Q: The target is a fibronectin type-III domain of human receptor-type tyrosine-protein phosphatase C, and the binder is a 117-residue nanobody.

Target sequence: PPSQVWNMTVSMTSDNSMHVKCRPPRDRNGPHERYHLEVEAGNTLVRNESHKNCDFRVKDLQYSTDYTFKAYFHNGDYPGEPFILHHSTSYNS

Starting design: QVQLVESGGGLVQSGDSLRLSCTASGRTSGILLMGWYRQAPGKRRELVADITSTGSIIYADSVKGRFTISRDNTKDTVYLQMNSLKPEDTAVYYCNAFNFSERRSYWGKGTQVTVSS

Modelled complex:
């Protein structure tokens, strides 16, 4: 399996939008490069995205809500361990 | 608990076209990504193309402009149109699917494509 992605960041782009980025894993260990992002509120998956680059724009999240962002690399055969960060949205003004 | 069934392989001449198809059955609701990989004798398995349920596509550089991947989400089927085939495209072609809820990949049994000069 690939190693974990690194230098993951989550930053607000609006009160209910996030920009998620990461760096490629040190060891890809396979023929393919896909990055997956899972976004959870509590234990509920609310977003699931797959991109060629570790760069995700997550919009229309609920305001004043705690989210868990899990990013991982997939080499075609196996997913890597997710890098996990927590971030909350702001109040709707 | 996903089964992938490929079809469409065969023996063709250089310059010919083939169309592969792969249908997923079983617990398909979690499938985000489907695609095609190939493995020639003595070589590592390599990506040919993949496509997400929302239409994001990646092609290997060696097939860009010659191969086209498409997907029918209502049938859980992915297609690979292979044009201008070359002897170097000779390989076993494997269908692949990634189920996000399980975080698990599934592979088909493969279909042989042989391109003679």
């Amino acid at each position: 399996p690939p190693s974990q992605v690194w230098n993951m960041t989550v930053s607000m782009t609006s009160d209910n939008s996030m920009h998620v980025k990461c760096r490629p894993p040190r060891d890809r260990n396979g023929p393919h490069e896909r990055y997956h992002l899972e976004v959870e509120a509590g234990n509920t998956l609310v977003r699931n995205e797959s991109h060629k680059n570790c760069d995700f724009r997550v919009k229309d999240l609920q305001y004043s809500t705690d989210y868990t962002f899990k990013a991982y690399f997939h080499n075609g055969d196996y997913p890597g361990e997710p890098f996990i960060l927590h971030h909350s949205t702001s109040y709707n003004s | 608990q996903v089964q992938l069934v490929e079809s469409g392989g065969g023996l063709v001449q250089s310059g010919d076209s083939l169309r592969l198809s792969c249908t997923a059955s079983g617990r398909t609701s979690g499938i985000l990504l489907m695609g095609w990989y190939r493995q020639a004798p003595g070589k590592r398995r390599e990506l040919v193309a993949d496509i997400t349920s929302t239409g994001s596509i990646i092609y290997a550089d060696s097939v860009k402009g010659r191969f086209t991947i498409s997907r029918d989400n209502t049938k859980d089927t992915v297609y690979l149109q292979m044009n201008s085939l070359k002897p170097e495209d000779t390989a076993v072609y494997y269908c692949n699917a990634f189920n996000f809820s399980e975080r698990r990949s599934y592979w088909g049994k493969g279909t042989q494509v042989t391109v003679s000069s």

How does the nanobody sit on the target?

A: All structures and outcomes here are computed, not measured, and numbering runs sequentially along each chain. In CDR1, Leu32 lies against target Asn48 and Ser50, and Leu33 against target Arg34. In CDR2, Asp50, Ser56 and Ile58 gather around that same arginine. CDR3 spreads across the target's strands, from Asn48 to Tyr72 and His74, and reaches its loop at Gly76 and Asp77. The framework joins in, with Tyr37 and Leu47 against target His32 and Trp107 hydrogen-bonded to target Asp77.

Q: How does the F100H candidate stack up against the starting design on predicted binding?

A: Behind it. Phe100 in CDR3 rests against target Leu45 and Asn48, and with histidine there is no reliable pose. A more polar ring may suit that patch less well. The starting design remains the incumbent, the best so far.

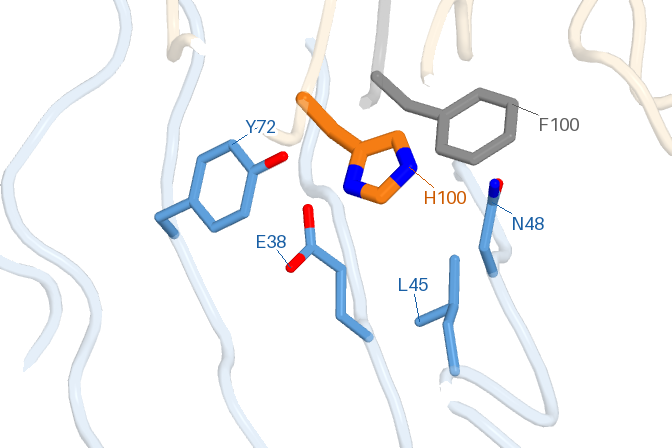
F100H is shown with the old side chain in gray, the new one in orange, and target Glu38, Leu45, Asn48 and Tyr72 in blue. In every panel, a dashed line is a polar contact in that particular model; some don't hold up in repeat predictions, and the text doesn't count them.

Q: Is the nanobody expected to bind worse after N96H?

A: Yes, it is. Asn96 in CDR3 hydrogen-bonds to the backbone of target Gly76, and the variant cannot be placed with confidence. A bulkier, rigid ring probably cannot reproduce the amide's geometry.

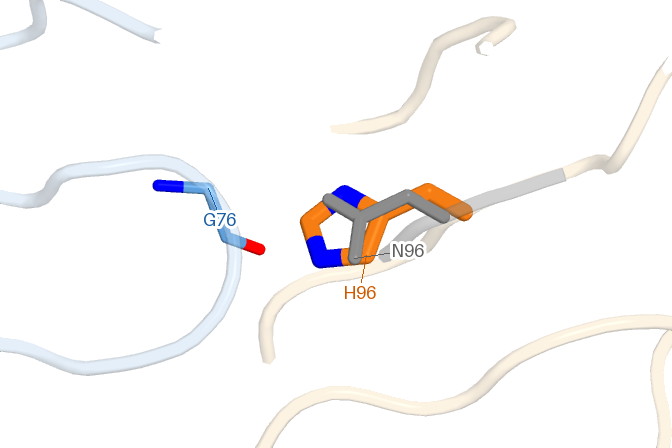
N96H is shown beside target Gly76.

Q: Consider S56N. Does it raise, lower or preserve modelled binding?

A: It raises it, and this candidate becomes the incumbent. Like serine, asparagine at this CDR2 position hydrogen-bonds to target Arg34, including through the backbone. Elsewhere, binder Ser105 gains a hydrogen bond to the backbone of target Gly76. That may help, but the local contacts do not explain the gain.

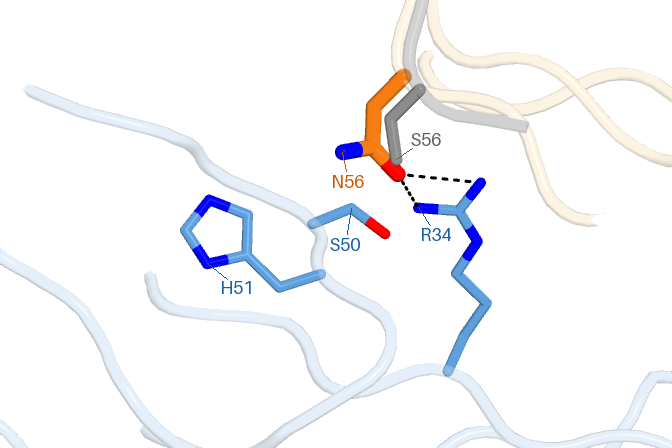
S56N is shown with target Arg34, Ser50 and His51.

Q: In which direction is I58Y predicted to shift affinity?

A: Sharply downward. Ile58 in CDR2 nestles against target His32, Arg34 and Lys52, whereas the tyrosine variant finds no dependable pose. The large ring may not fit among those side chains.

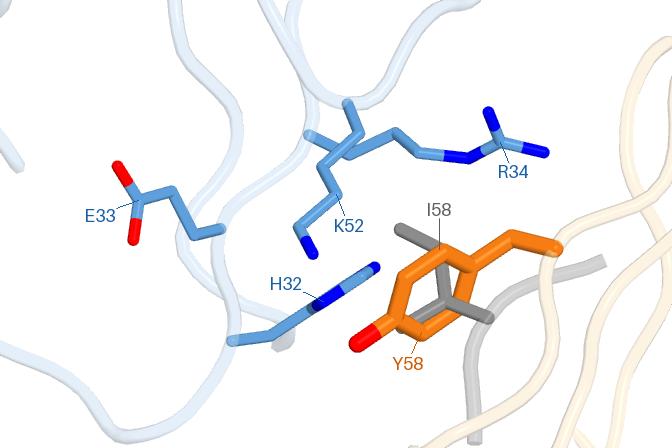
I58Y is shown with target His32, Glu33, Arg34 and Lys52.

Q: How does I58E compare with the incumbent on computed binding?

A: Far behind it. Glutamate still touches target Lys52 but forms no salt bridge, and it loses target His32 and Arg34. Binder Tyr37 also leaves target Pro31, and binder Asn96 loses its bond to target Gly76. Despite the positive charges nearby, this spot seems to favor nonpolar packing.

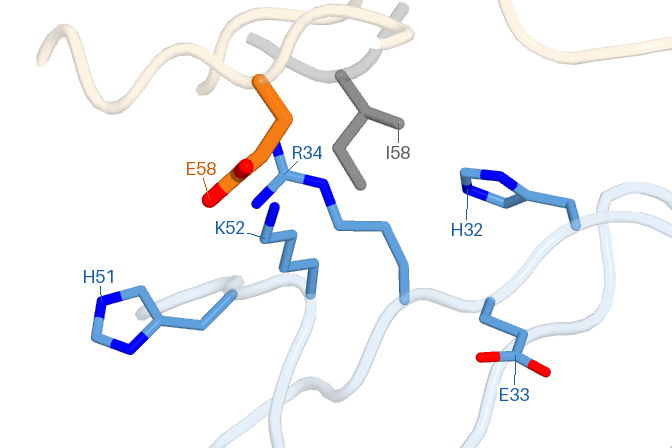
I58E is shown with target His32, Glu33, Arg34, His51 and Lys52.

Q: Does L32R make a worse predicted binder than the incumbent?

A: Yes, far worse. In the incumbent, Leu32 of CDR1 only grazes target His36, Asn48 and Ser50, yet arginine leaves no trustworthy pose. Its length or charge may be hard to accommodate, though such light contacts say little.

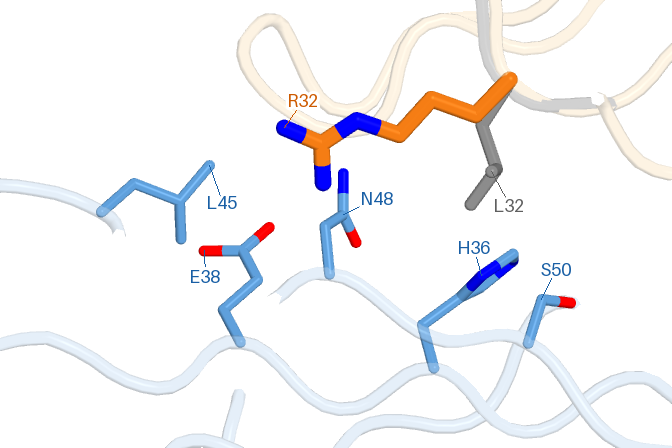
L32R is overlaid on the earlier design's pose, near target His36, Asn48 and Ser50.

Q: Take L33I and N56I together. Do they raise, lower or preserve expected binding?

A: They lower it greatly, and the placement becomes uncertain. Both original residues engage target Arg34, binder Leu33 by packing and binder Asn56 by hydrogen bonding. Isoleucine changes the shape of one and removes the polar side chain of the other, so either substitution could be responsible.

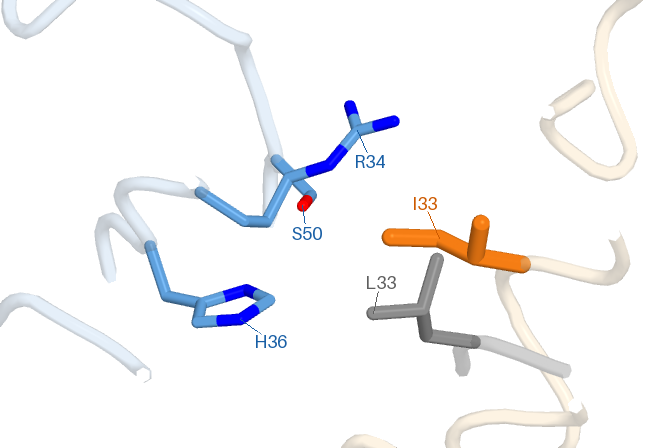
L33I is shown with target Arg34, His36 and Ser50.

Q: Which way does F100S move predicted affinity?

A: Upward, so it joins S56N in the incumbent. The ring's packing against target Leu45 and Asn48 gives way to a hydrogen bond with that asparagine. Binder Arg103 also no longer sits close to the like charge of target Lys70. Since histidine fares poorly here, the benefit probably depends on being small as well as polar.

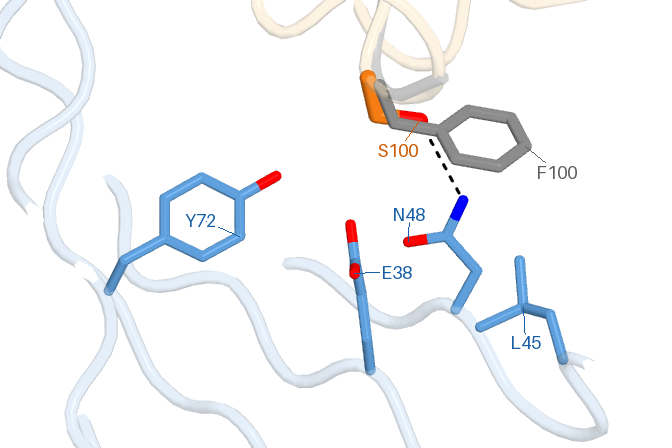
F100S is shown with target Glu38, Leu45, Asn48 and Tyr72.

Q: Where does a candidate with L32R and F98I stand on modelled binding?

A: Far behind the incumbent, with no reliable pose. Phe98 in CDR3 lies against target His36, Tyr72, His74 and Pro79, a cluster of rings that isoleucine may cover poorly. However, L32R is already very damaging alone, so the loss cannot be pinned on F98I.

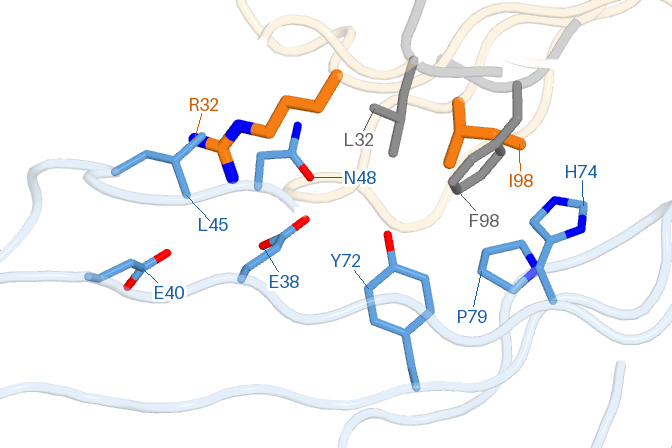
F98I and L32R are shown with target residues including Asn48, Tyr72, His74 and Pro79.

Q: Is binding predicted to be worse after R103K and S105T?

A: No, it is predicted to improve, and both CDR3 substitutions are carried forward. Lysine keeps arginine's salt bridge to target Glu38 and its contact with target Tyr72. Threonine keeps serine's hydrogen bonds to target His74 and the target Asp77 backbone, still lies against that aspartate, and adds packing against the histidine. Its extra methyl group is a plausible cause, but neither substitution is tested alone.

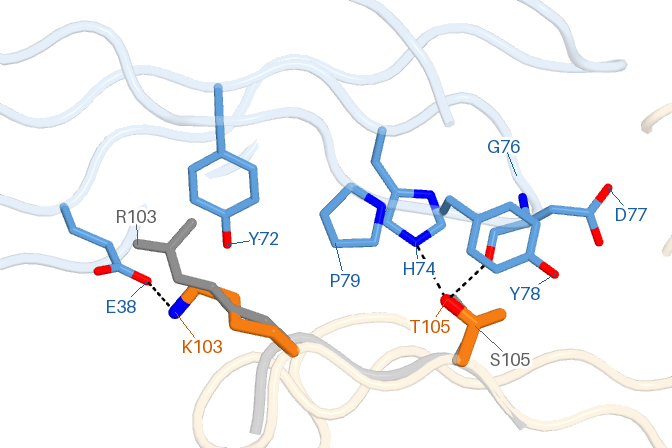
S105T and R103K are shown with target residues including Glu38, Tyr72, His74 and Asp77.

Q: Consider T105D. Is computed binding raised, lowered or preserved?

A: Lowered, by a lot. Binder Thr105 bonds to and leans on target His74 and Asp77, while the aspartate variant has no convincing placement. A negative charge beside target Asp77 is probably repelled, and the hydroxyl donor is gone too.

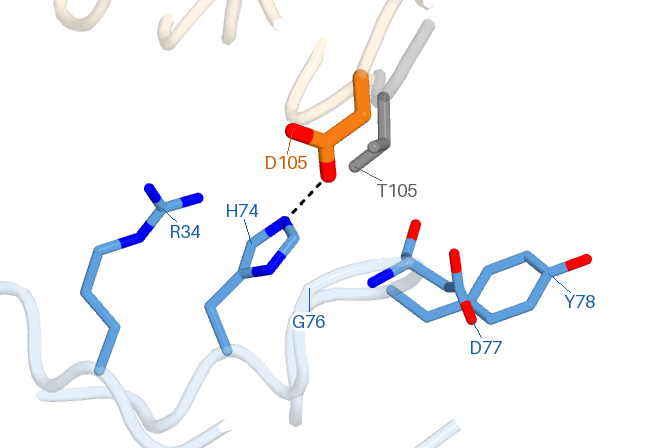
T105D is shown with target Arg34, His74, Gly76, Asp77 and Tyr78.

Q: Predict how T52N with K103P shifts affinity.

A: Affinity likely drops steeply, and no pose is dependable. Thr52 in CDR2 only brushes target Arg34 and Ser50, whereas binder Lys103 pairs with target Glu38 and rests on target Tyr72. Proline cannot form that salt bridge and may distort CDR3, although the two effects cannot be separated.

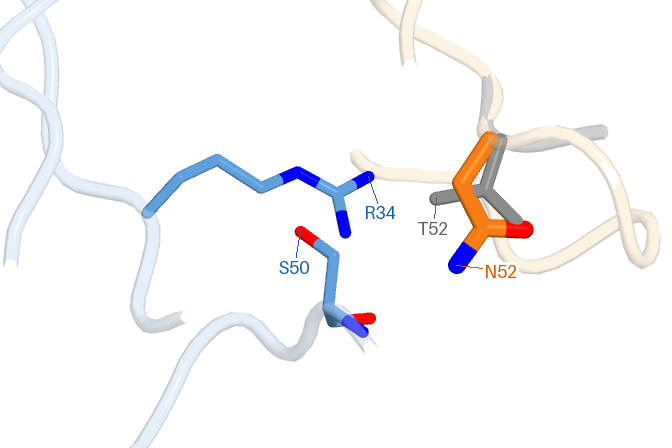
T52N is overlaid on the earlier design's pose, beside target Arg34 and Ser50.

Q: How does T52S stack up against the incumbent on predicted binding?

A: Behind it. Serine skims target Arg34 and Ser50 just as threonine does. Binder Leu32 settles closer to target His36, Asn48 and Ser50, while binder Tyr37 loses target Pro31. The nanobody may shift a little, but these contacts do not clearly explain the decline.

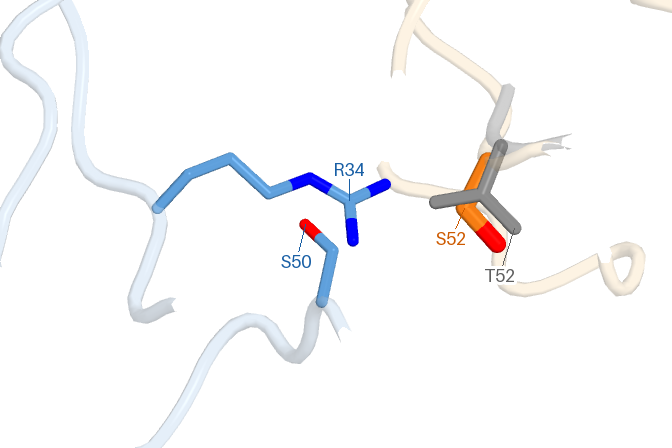
T52S is shown with target Arg34 and Ser50.

Q: Is the T105G candidate expected to bind worse than the incumbent?

A: Yes, much worse. Glycine makes no lasting contact, so the hydrogen bonds and packing with target His74 and Asp77 disappear. Binder Lys64 is no longer near the like charge of target Lys52, but any relief appears too small to compensate.

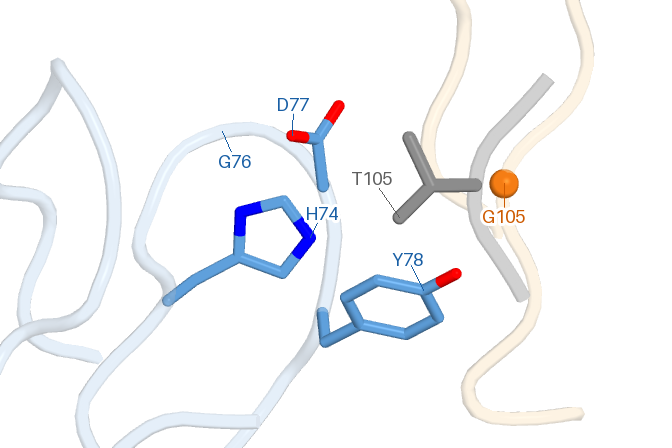
T105G is shown with target His74, Gly76, Asp77 and Tyr78.

Q: Does F98S raise, lower or preserve modelled binding?

A: It lowers it severely, leaving the pose unresolved. Serine is probably too small to replace phenylalanine against target His36, Tyr72, His74 and Pro79. The same exchange helps at binder position 100, which shows how much the surroundings matter.

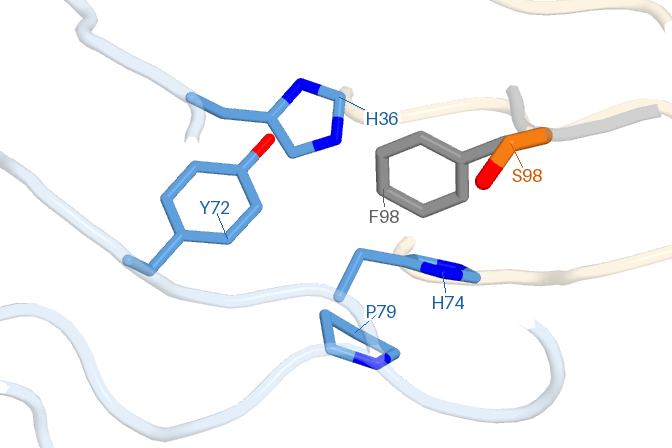
F98S is overlaid on the earlier design's pose, among target His36, Tyr72, His74 and Pro79.

Q: In which direction does N96Y shift expected affinity?

A: Downward. The bond to the target Gly76 backbone is lost, and tyrosine only grazes target His32. Binder Arg45 gains a salt bridge to target Asp77 and binder Asn56 meets target His51. However, binder Tyr37 loses target Pro31, and binder Thr105 loses its packing against target His74 and Asp77. The bulky ring seems to force a less favorable arrangement.

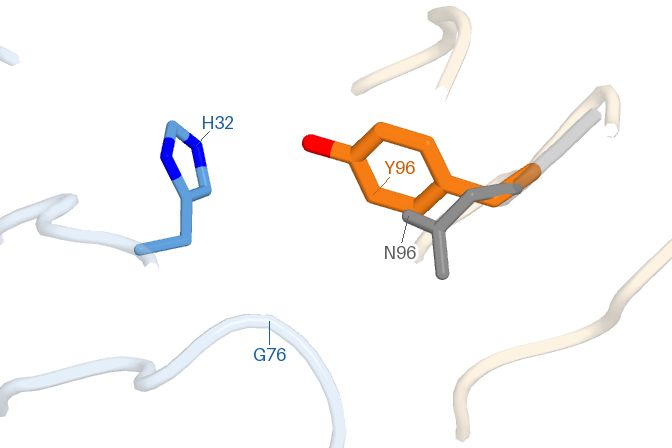
N96Y is shown with target His32 and Gly76.

Q: How does D50Q compare with the incumbent on computed binding?

A: Far behind it. Asp50 in CDR2 hydrogen-bonds to target His32 and forms a salt bridge with target Arg34, and the glutamine variant cannot be placed reliably. Losing the negative charge is the likely cause, though the extra length may also matter.

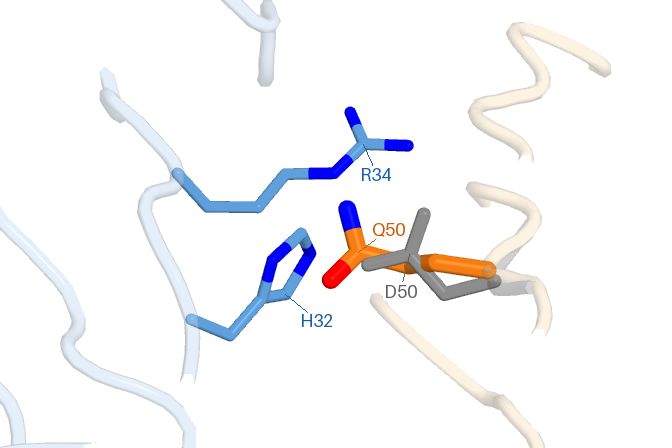
D50Q is overlaid on the earlier design's pose, beside target His32 and Arg34.

Q: Is predicted binding worse after L32N?

A: Yes, far worse. Asparagine keeps faint contact with target His36 and Asn48 and loses leucine's light touch on target Ser50. That hardly explains so large a drop. Since arginine also fares badly, leucine may help support the shape of CDR1.

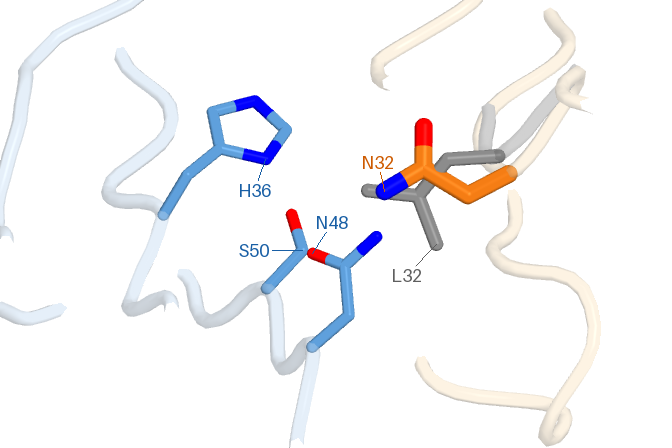
L32N is shown with target His36, Asn48 and Ser50.

Q: Which design comes out best overall?

A: The one carrying S56N, F100S, R103K and S105T. It is predicted to bind far better than the start, and its interface is modelled with confidence.

Final design: QVQLVESGGGLVQSGDSLRLSCTASGRTSGILLMGWYRQAPGKRRELVADITSTGNIIYADSVKGRFTISRDNTKDTVYLQMNSLKPEDTAVYYCNAFNSSEKRTYWGKGTQVTVSS

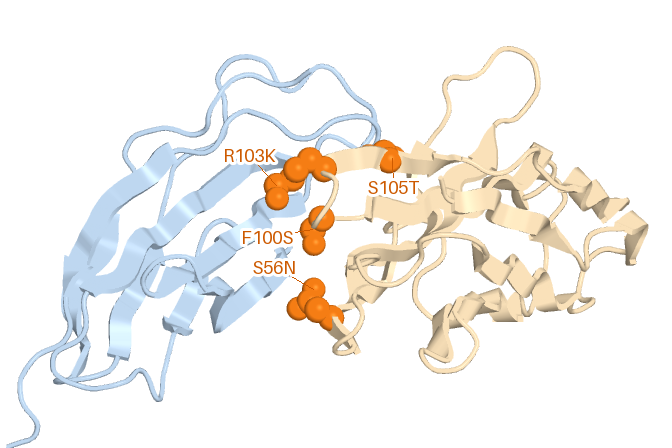
The whole final complex is shown with the target in pale blue, the binder in pale orange, and the side chains that differ from the start as orange spheres.

Q: What does this target want from a binder?

A: Around target His32 and Arg34, the predictions favor a negative charge at binder position 50 and a branched nonpolar side chain at 58, with binder Leu33 packing and Asn56 hydrogen-bonding alongside. Over target His36, Tyr72, His74 and Pro79, they favor the aromatic ring of binder Phe98.

Elsewhere in CDR3, compact polar residues do best: Asn96 for the target Gly76 backbone, Ser100 for target Asn48, and Thr105 for target His74 and Asp77. A positive charge at binder position 103 pairs with target Glu38, though its own contribution is never isolated.

In the binder, the predictions disfavor rings at 58 or 96, acids at 58 or 105, a neutral amide at 50, and stripping down the side chain at 98 or 105. They also favor keeping Leu32 and Thr52, since a residue that scarcely reaches the target can still be costly to replace.